User: The target is ribosome-binding factor A from Lentisphaerota.

Target sequence: MAVDRLKRVNELLRRELSRVFEVLVNPECQSLVTITDVRVAPDLRDATVFVSVYGDEQASQAVLALLAKKRSQIQHAMSRKVILKYTPRLRFELDQTAAKADRVMAILESLQLEEGGERAPAEPKTATGDDLA

Starting minibinder: SNNDAAEALEDLKILITIILIILHVKRYGYIEKKSVVRFVNRLKAKASPEIRPIIDYMIEYLKELIDEVRRQQ

Modelled complex:
Amino acid sequence: MAVDRLKRVNELLRRELSRVFEVLVNPECQSLVTITDVRVAPDLRDATVFVSVYGDEQASQAVLALLAKKRSQIQHAMSRKVILKYTPRLRFELDQTAAKADRVMAILESLQLEEGGERAPAEPKTATGDDLA
Amino acid sequence: SNNDAAEALEDLKILITIILIILHVKRYGYIEKKSVVRFVNRLKAKASPEIRPIIDYMIEYLKELIDEVRRQQ
């Protein structure tokens, strides 16, 4: 029973924080900021908000800084829509899924640099389109 | 050539990013359609002309998907 209640609180907070982000966060970003999960502590005093950021390599850091700057404003907007015994203090963390996408891109870019970056002049002989094995 | 390979990797990065956004909508539901469309249009502007029709298709797919998910909430 306690687990089911926390799951409901987590889902309620995720939905309402997504709406708050739509108003307070995404309009100020050139990136796309989404919420993937919210995990509220059992005593309802703290909550971790997991976010995914789609954008430049620097976008994740800029978003975390913006979220930290707006934390109180986000908490107040949330508390007007969600009535809980306590307004949980929010902590923002990057979702591991976003980290995986960045790793895939970094691997692909390192392969590009070894093949493409050696080049200045050697003329246009691409490896034929037969790069499959 | 080097430039062709760099363009292909950038195109791949763009397509993977859009696919991840699609998966996000399918898994977690709510996301603001205006923000998604604005962002994906920025990605399209960086893409080579060859993949822009694919991105247009993905934009329309995303719009319909977001609408469908919102109706179920």
């Amino acid at each position: 029973m306690a687990v089911d209640r926390l799951k409901r609180v987590n889902e309620l907070l995720r939905r309402e924080l997504s709406r708050v982000f739509e108003v307070l966060v995404n309009p100020e970003c050139q990136s796309l900021v989404t919420i993937t999960d919210v995990r509220v502590a059992p005593d309802l005093r703290d909550a971790t908000v997991f976010v995914s950021v789609y954008g430049d390599e620097q976008a994740s850091q800029a978003v975390l800084a913006l979220l930290a700057k707006k934390r109180s404003q986000i908490q107040h907007a949330m508390s007007r829509k969600v009535i809980l015994k306590y307004t949980p203090r929010l902590r923002f963390e990057l979702d591991q899924t976003a980290a995986k996408a960045d790793r895939v891109m970094a691997i692909l870019e390192s392969l590009q640099l070894e093949e493409g970056g050696e080049r200045a002049p050697a003329e246009p002989k691409t490896a034929t389109g037969d790069d499959l094995a | 050539s080097n430039n062709d390979a760099a363009e292909a990797l950038e195109d791949l990065k763009i397509l993977i990013t859009i696919i991840l956004i699609i998966l996000h909508v399918k898994r977690y539901g709510y996301i603001e359609k205006k923000s998604v469309v604005r962002f994906v249009n920025r990605l399209k502007a960086k893409a080579s002309p060859e993949i822009r029709p694919i991105i247009d298709y993905m934009i329309e797919y995303l719009k319909e998907l977001i609408d469908e998910v919102r109706r179920q909430q």

No binder here has been made or assayed; all structures and binding effects are predictions.

What does A6T/K13Y do? In the binder's first helix, A6 has no steady target contact and K13 rests on target M105.

Reply: Predicted binding is about the same, so the starting design remains the current lead. Y13 trades M105 for target A101, D102 and a hydrogen bond to the G55 backbone, apparently an even exchange. T6 stays clear.

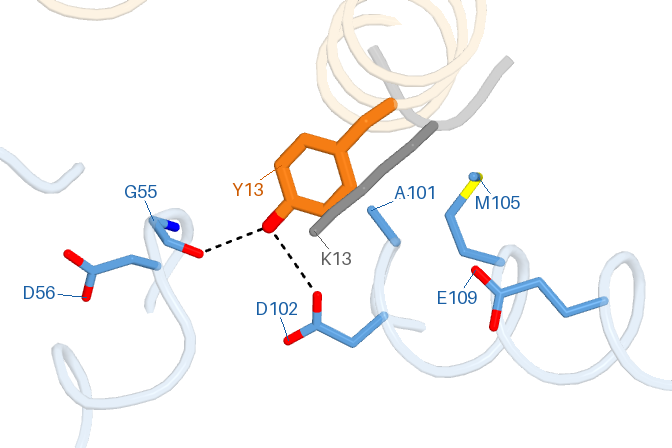
K13Y near target G55, A101, D102 and M105, with the old side chain gray, the new one orange and target residues blue. The close-ups each come from a single predicted structure, whose polar contacts are dashed; some don't hold up in repeat predictions, and the text doesn't count them.

User: And N2E/E32K? Binder N2 hydrogen-bonds to the backbone of target R119, while loop residue E32 lies against the like-charged target E22.

Reply: The ranking hardly moves, and neither mutation is kept. K32 still touches E22, but E2 loses R119. That loss may offset any relief of charge repulsion.

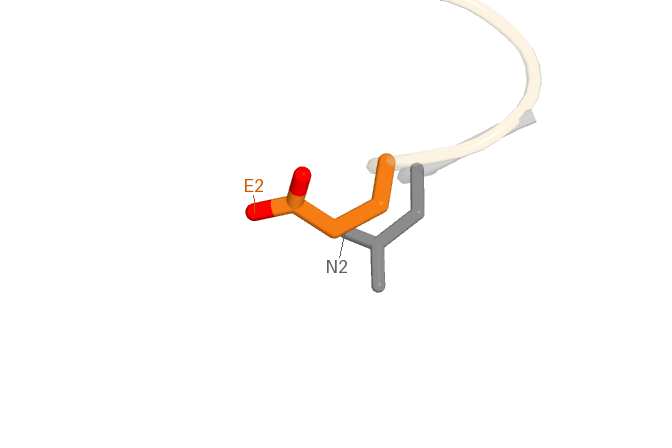
N2E, with the old binder overlaid on the new pose and no target residue near enough to draw.

User: What about E7Q/L9R/E32Q? First-helix residues E7 and L9 have no steady partners, and E32 sits against target E22.

Reply: Predicted binding is stronger, making this the current lead. R9 reaches target M105 and forms a salt bridge with E109. Q32 keeps the E22 contact without the negative charge, and Q7 stays free. The bridge and reduced repulsion may both contribute.

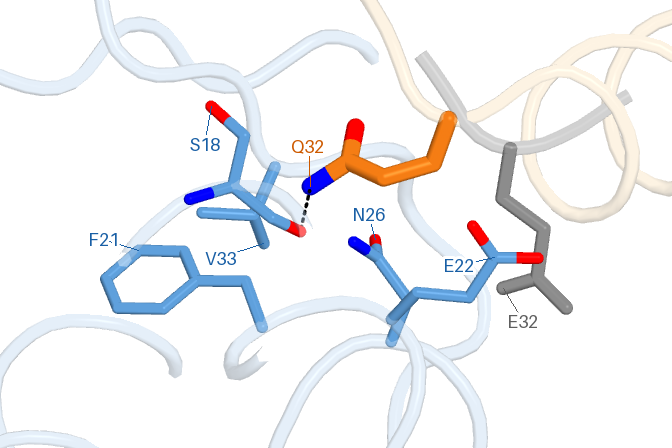
E32Q beside target S18, E22 and N26.

User: How does R27N/K34P fare? R27, in the first helix, has no steady contact; K34, in the second, grazes target E22.

Reply: It ranks better and becomes the current lead. P34 settles against E22, while N27 stays off the target. Proline may steady the start of the helix, though its effect is not isolated.

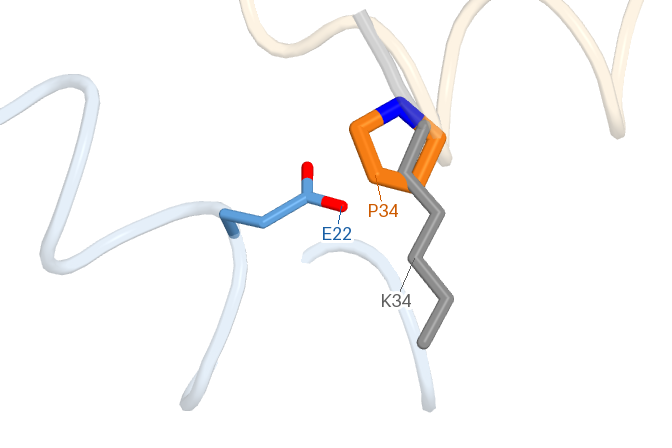
K34P next to target E22.

User: What of R38M/R42M in the second helix? R38 skims target N26 and P27, and R42 hydrogen-bonds to the side chain and backbone of target Q30.

Reply: The pair is expected to hurt and is dropped. M38 has no lasting contact and M42 only brushes Q30. Methionine cannot replace arginine's hydrogen bonds, which is the likely cost.

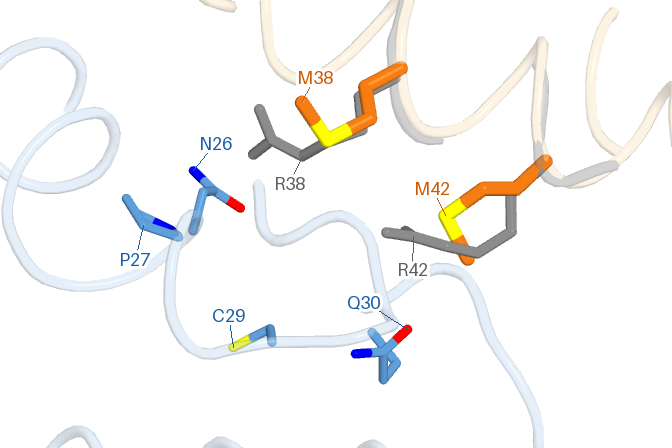
R38M/R42M near target N26, P27, C29 and Q30.

User: And G29P/Q73I? Both are loop positions, with G29 lightly touching target R14 and Q73 target R15.

Reply: This is a better predicted binder and the new current lead. Neither new residue holds a target contact. Elsewhere, binder H24 gains a hydrogen bond to target T34 and binder R42 one to the target C29 backbone, while binder Y28 loses its backbone bond to R14. Proline may shape the loop, but the contacts give no direct explanation.

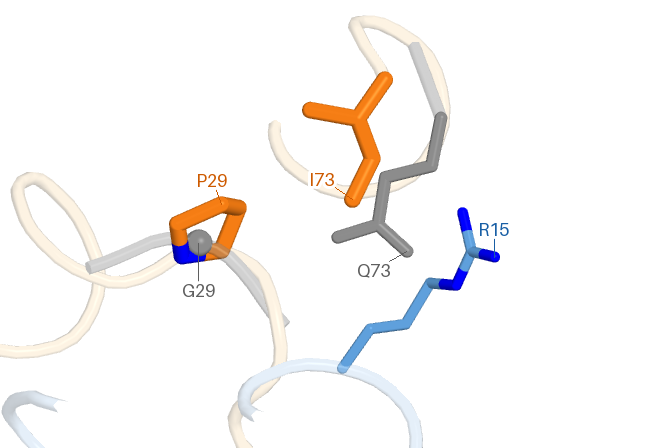
G29P/Q73I with target R15.

User: What does I31S/P34N do? Loop residue I31 leans on target T34, and P34 on target E22.

Reply: Predicted binding is much weaker, so the current lead stands. S31 loses T34, while N34 makes a backbone hydrogen bond with E22. Serine is probably too small to replace isoleucine, and losing proline's rigidity may add to the damage.

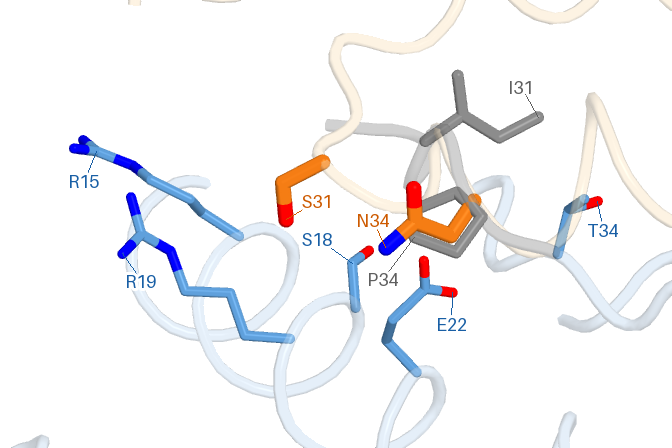
I31S/P34N near target R19, E22 and T34.

User: How about H24L/Y30W? First-helix H24 hydrogen-bonds to target T34. Loop residue Y30 hydrogen-bonds to target E11 and lies along R14 and R15.

Reply: It ranks far worse and is set aside. L24 touches target T34 and Y54 without a hydrogen bond. W30 leaves E11, keeps R14 and R15, and adds target S18, T36 and a bond to the I35 backbone. These additions seem not to repay the lost polar contacts.

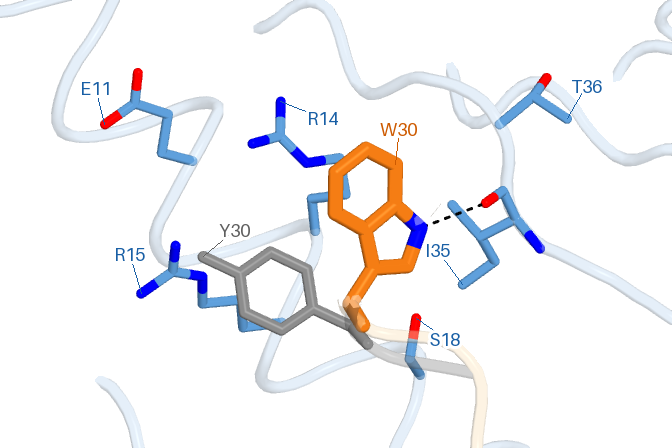
Y30W among target E11, R14, R15, S18, I35 and T36.

User: And F39Y/R42F in the second helix? F39 nestles among target S31, L32, Y54 and G55, and R42 hydrogen-bonds to target C29 and Q30.

Reply: This is a poorer predicted binder and is not kept. Y39 retains most of its neighbors and bonds to the Y54 backbone, but F42 only grazes Q30. As with R42M, losing arginine's hydrogen bonds is a plausible cause.

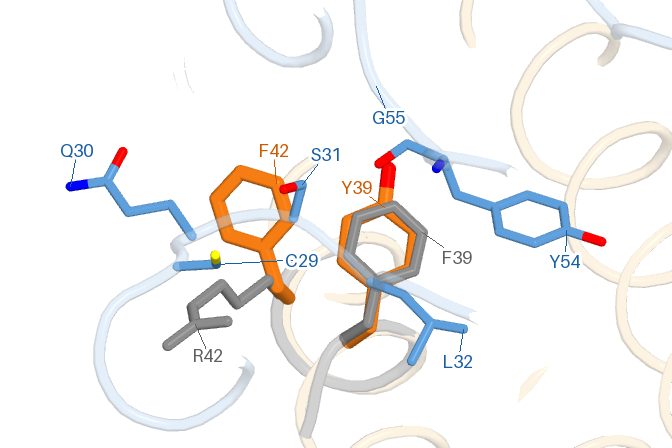
F39Y/R42F with target C29, Q30, S31, L32, Y54 and G55.

User: What about A5K/Q32H? A5, in the first helix, has no steady partner, and Q32 fits against target S18, R19 and E22.

Reply: These mutations are expected to hurt a lot, so the current lead stays. K5 remains free, while H32 leaves S18 and R19 to sit by target E22 and N26. Binder P34 and S35 lose contacts with E22, suggesting that the ring displaces this stretch.

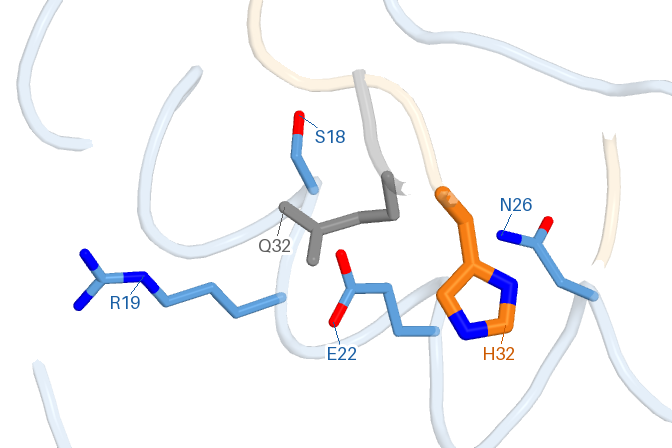
Q32H beside target S18, R19, E22 and N26.

User: What happens with I21M/H24D in the first helix? I21 contacts target L32 and Y54, and H24 bonds to target T34.

Reply: Predicted binding is far weaker, and both are discarded. M21 keeps the same partners, but D24 leaves T34 to hydrogen-bond with Y54. Losing T34 and placing a charge beside a hydrophobic patch may both be costly.

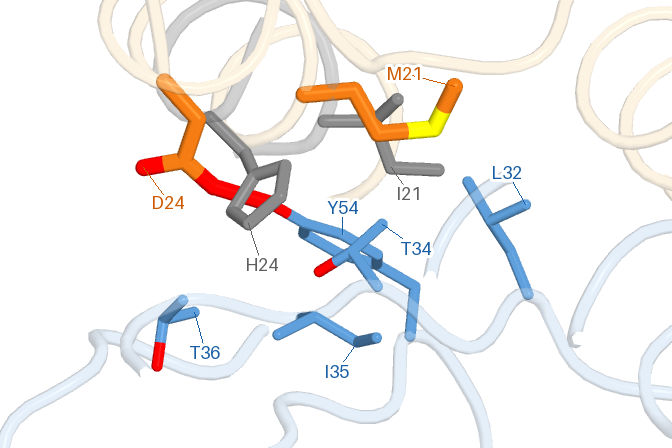
I21M/H24D near target L32, T34 and Y54.

User: And H24Y/Y28L? H24 has its bond to target T34, and loop residue Y28 just reaches target I35.

Reply: The design ranks worse and is not adopted. Y24 turns to target A98 and bonds to the A99 backbone, while L28 covers target T34 and T36. Again the T34 hydrogen bond is gone, and leucine's nonpolar contact may not make up for it.

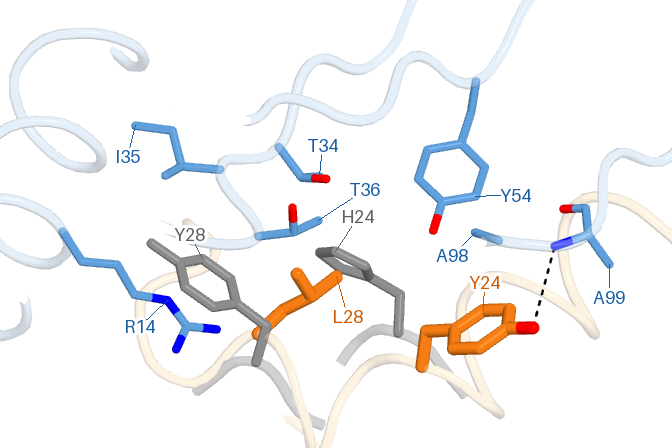
H24Y/Y28L with target T34, T36, A98 and A99.

User: How does R9P/L12F/F39L do? R9 bridges to target E109 and shares target M105 with first-helix L12. F39 sits in the target patch around L32 and Y54.

Reply: It is a far poorer predicted binder, and the current lead holds. The binder cannot be placed reliably, so its new contacts are unknown. Proline could disrupt the helix and leucine could underfill the patch, but no single mutation can be blamed.

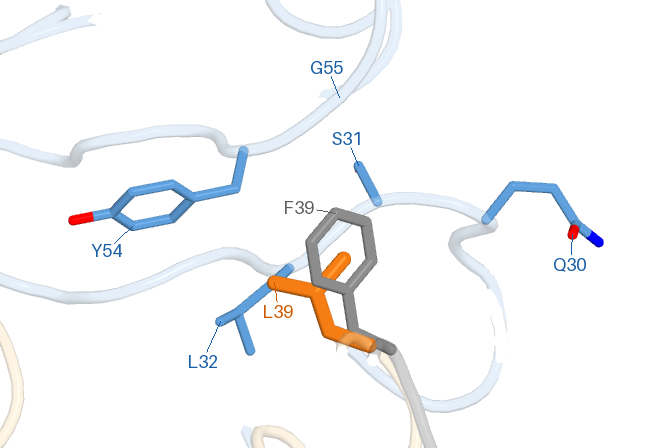
F39L, overlaid on the earlier design's pose, near target S31, L32, Y54 and G55.

User: What of P34K/R38M in the second helix? P34 rests on target E22, and R38 skims target E22, N26 and P27.

Reply: It ranks much worse and is dropped. Neither new residue holds the target, and binder Q32 loses target R19 while binder S35 loses its backbone bond to E22. This fits a role for proline in positioning its neighbors, though R38M may contribute.

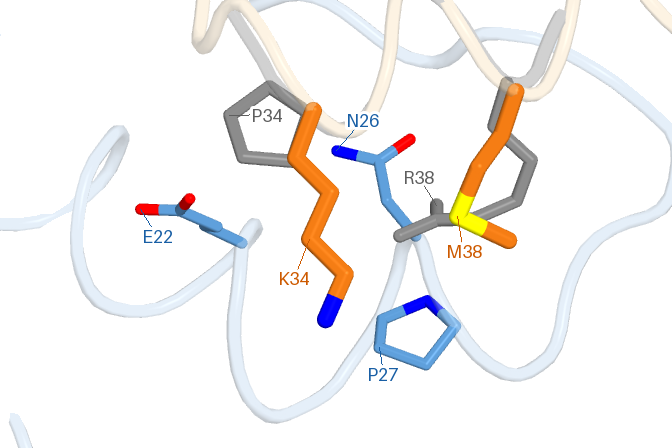
P34K/R38M near target E22, N26 and P27.

User: And R9K/P34G? R9 engages target M105 and E109, and P34 meets target E22.

Reply: Much weaker binding is predicted, so neither carries forward. K9 and G34 keep only glancing contact with those partners. Lysine may lack the reach for the salt bridge, and glycine probably loosens the start of the second helix.

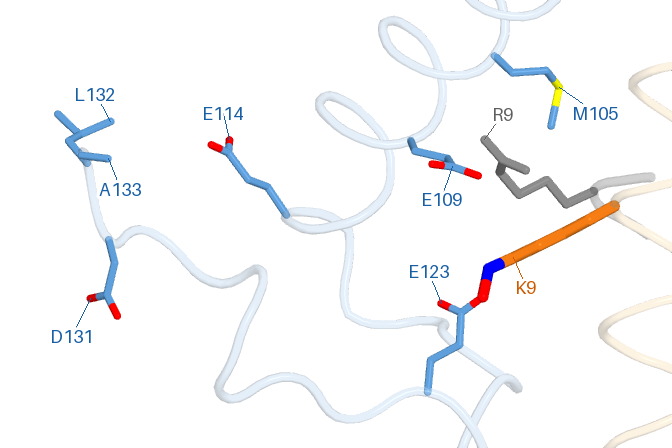
R9K with target M105 and E109.

User: What does L12K/V36S do? L12 lies against target M105, and second-helix V36 against target L32.

Reply: It is expected to hurt badly, leaving the current lead unchanged. K12 still meets M105, but S36 scarcely reaches L32. Binder K13 also loses M105, and binder H24 its bond to target T34. Polar replacements probably suit these hydrophobic partners poorly.

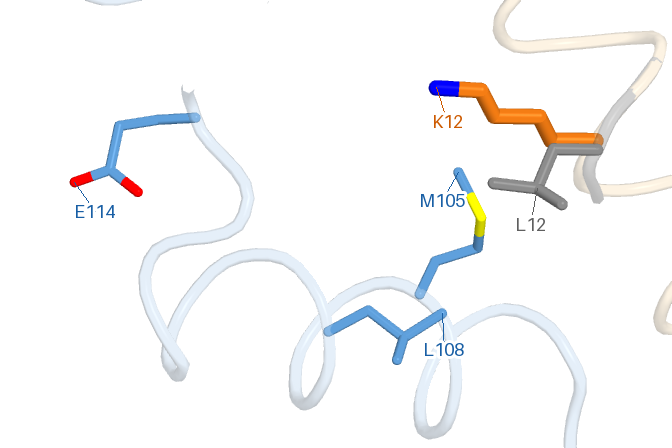
L12K near target M105, L108 and E114.

User: Which design is best overall, and what does this target want?

Reply: The best carries E7Q/L9R/R27N/G29P/E32Q/K34P/Q73I. It ranks far better than the start, with a confidently predicted interface.

Its sequence: SNNDAAQAREDLKILITIILIILHVKNYPYIQKPSVVRFVNRLKAKASPEIRPIIDYMIEYLKELIDEVRRQI

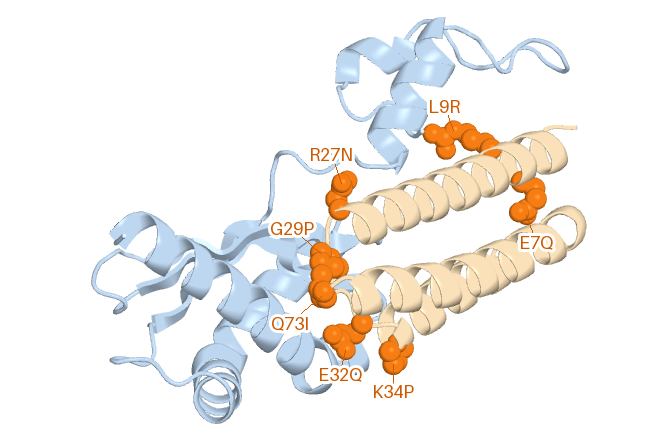
The final complex, with the target pale blue, the binder pale orange and side chains changed from the start as orange spheres.

The predictions favor a hydrophobic center, with binder I21, V36 and F39 over the target's L32 and Y54 patch. Along the first helix, L12, I16 and L20 cover the target stretch from A99 to M105.

Around that center, they favor particular polar side chains: R9 for target E109, H24 for target T34, Y30 for target E11, and R42 for target C29 and Q30. Near target E22, they prefer neutral Q32 and rigid P34, with P29 and a bulky nonpolar I31 in the adjoining loop.

They disfavor replacing H24 or P34, putting serine at binder position 31 or 36, placing histidine at 32, and trading R42 for a hydrophobic residue. Because every design changes several residues at once, each single-position preference remains an inference.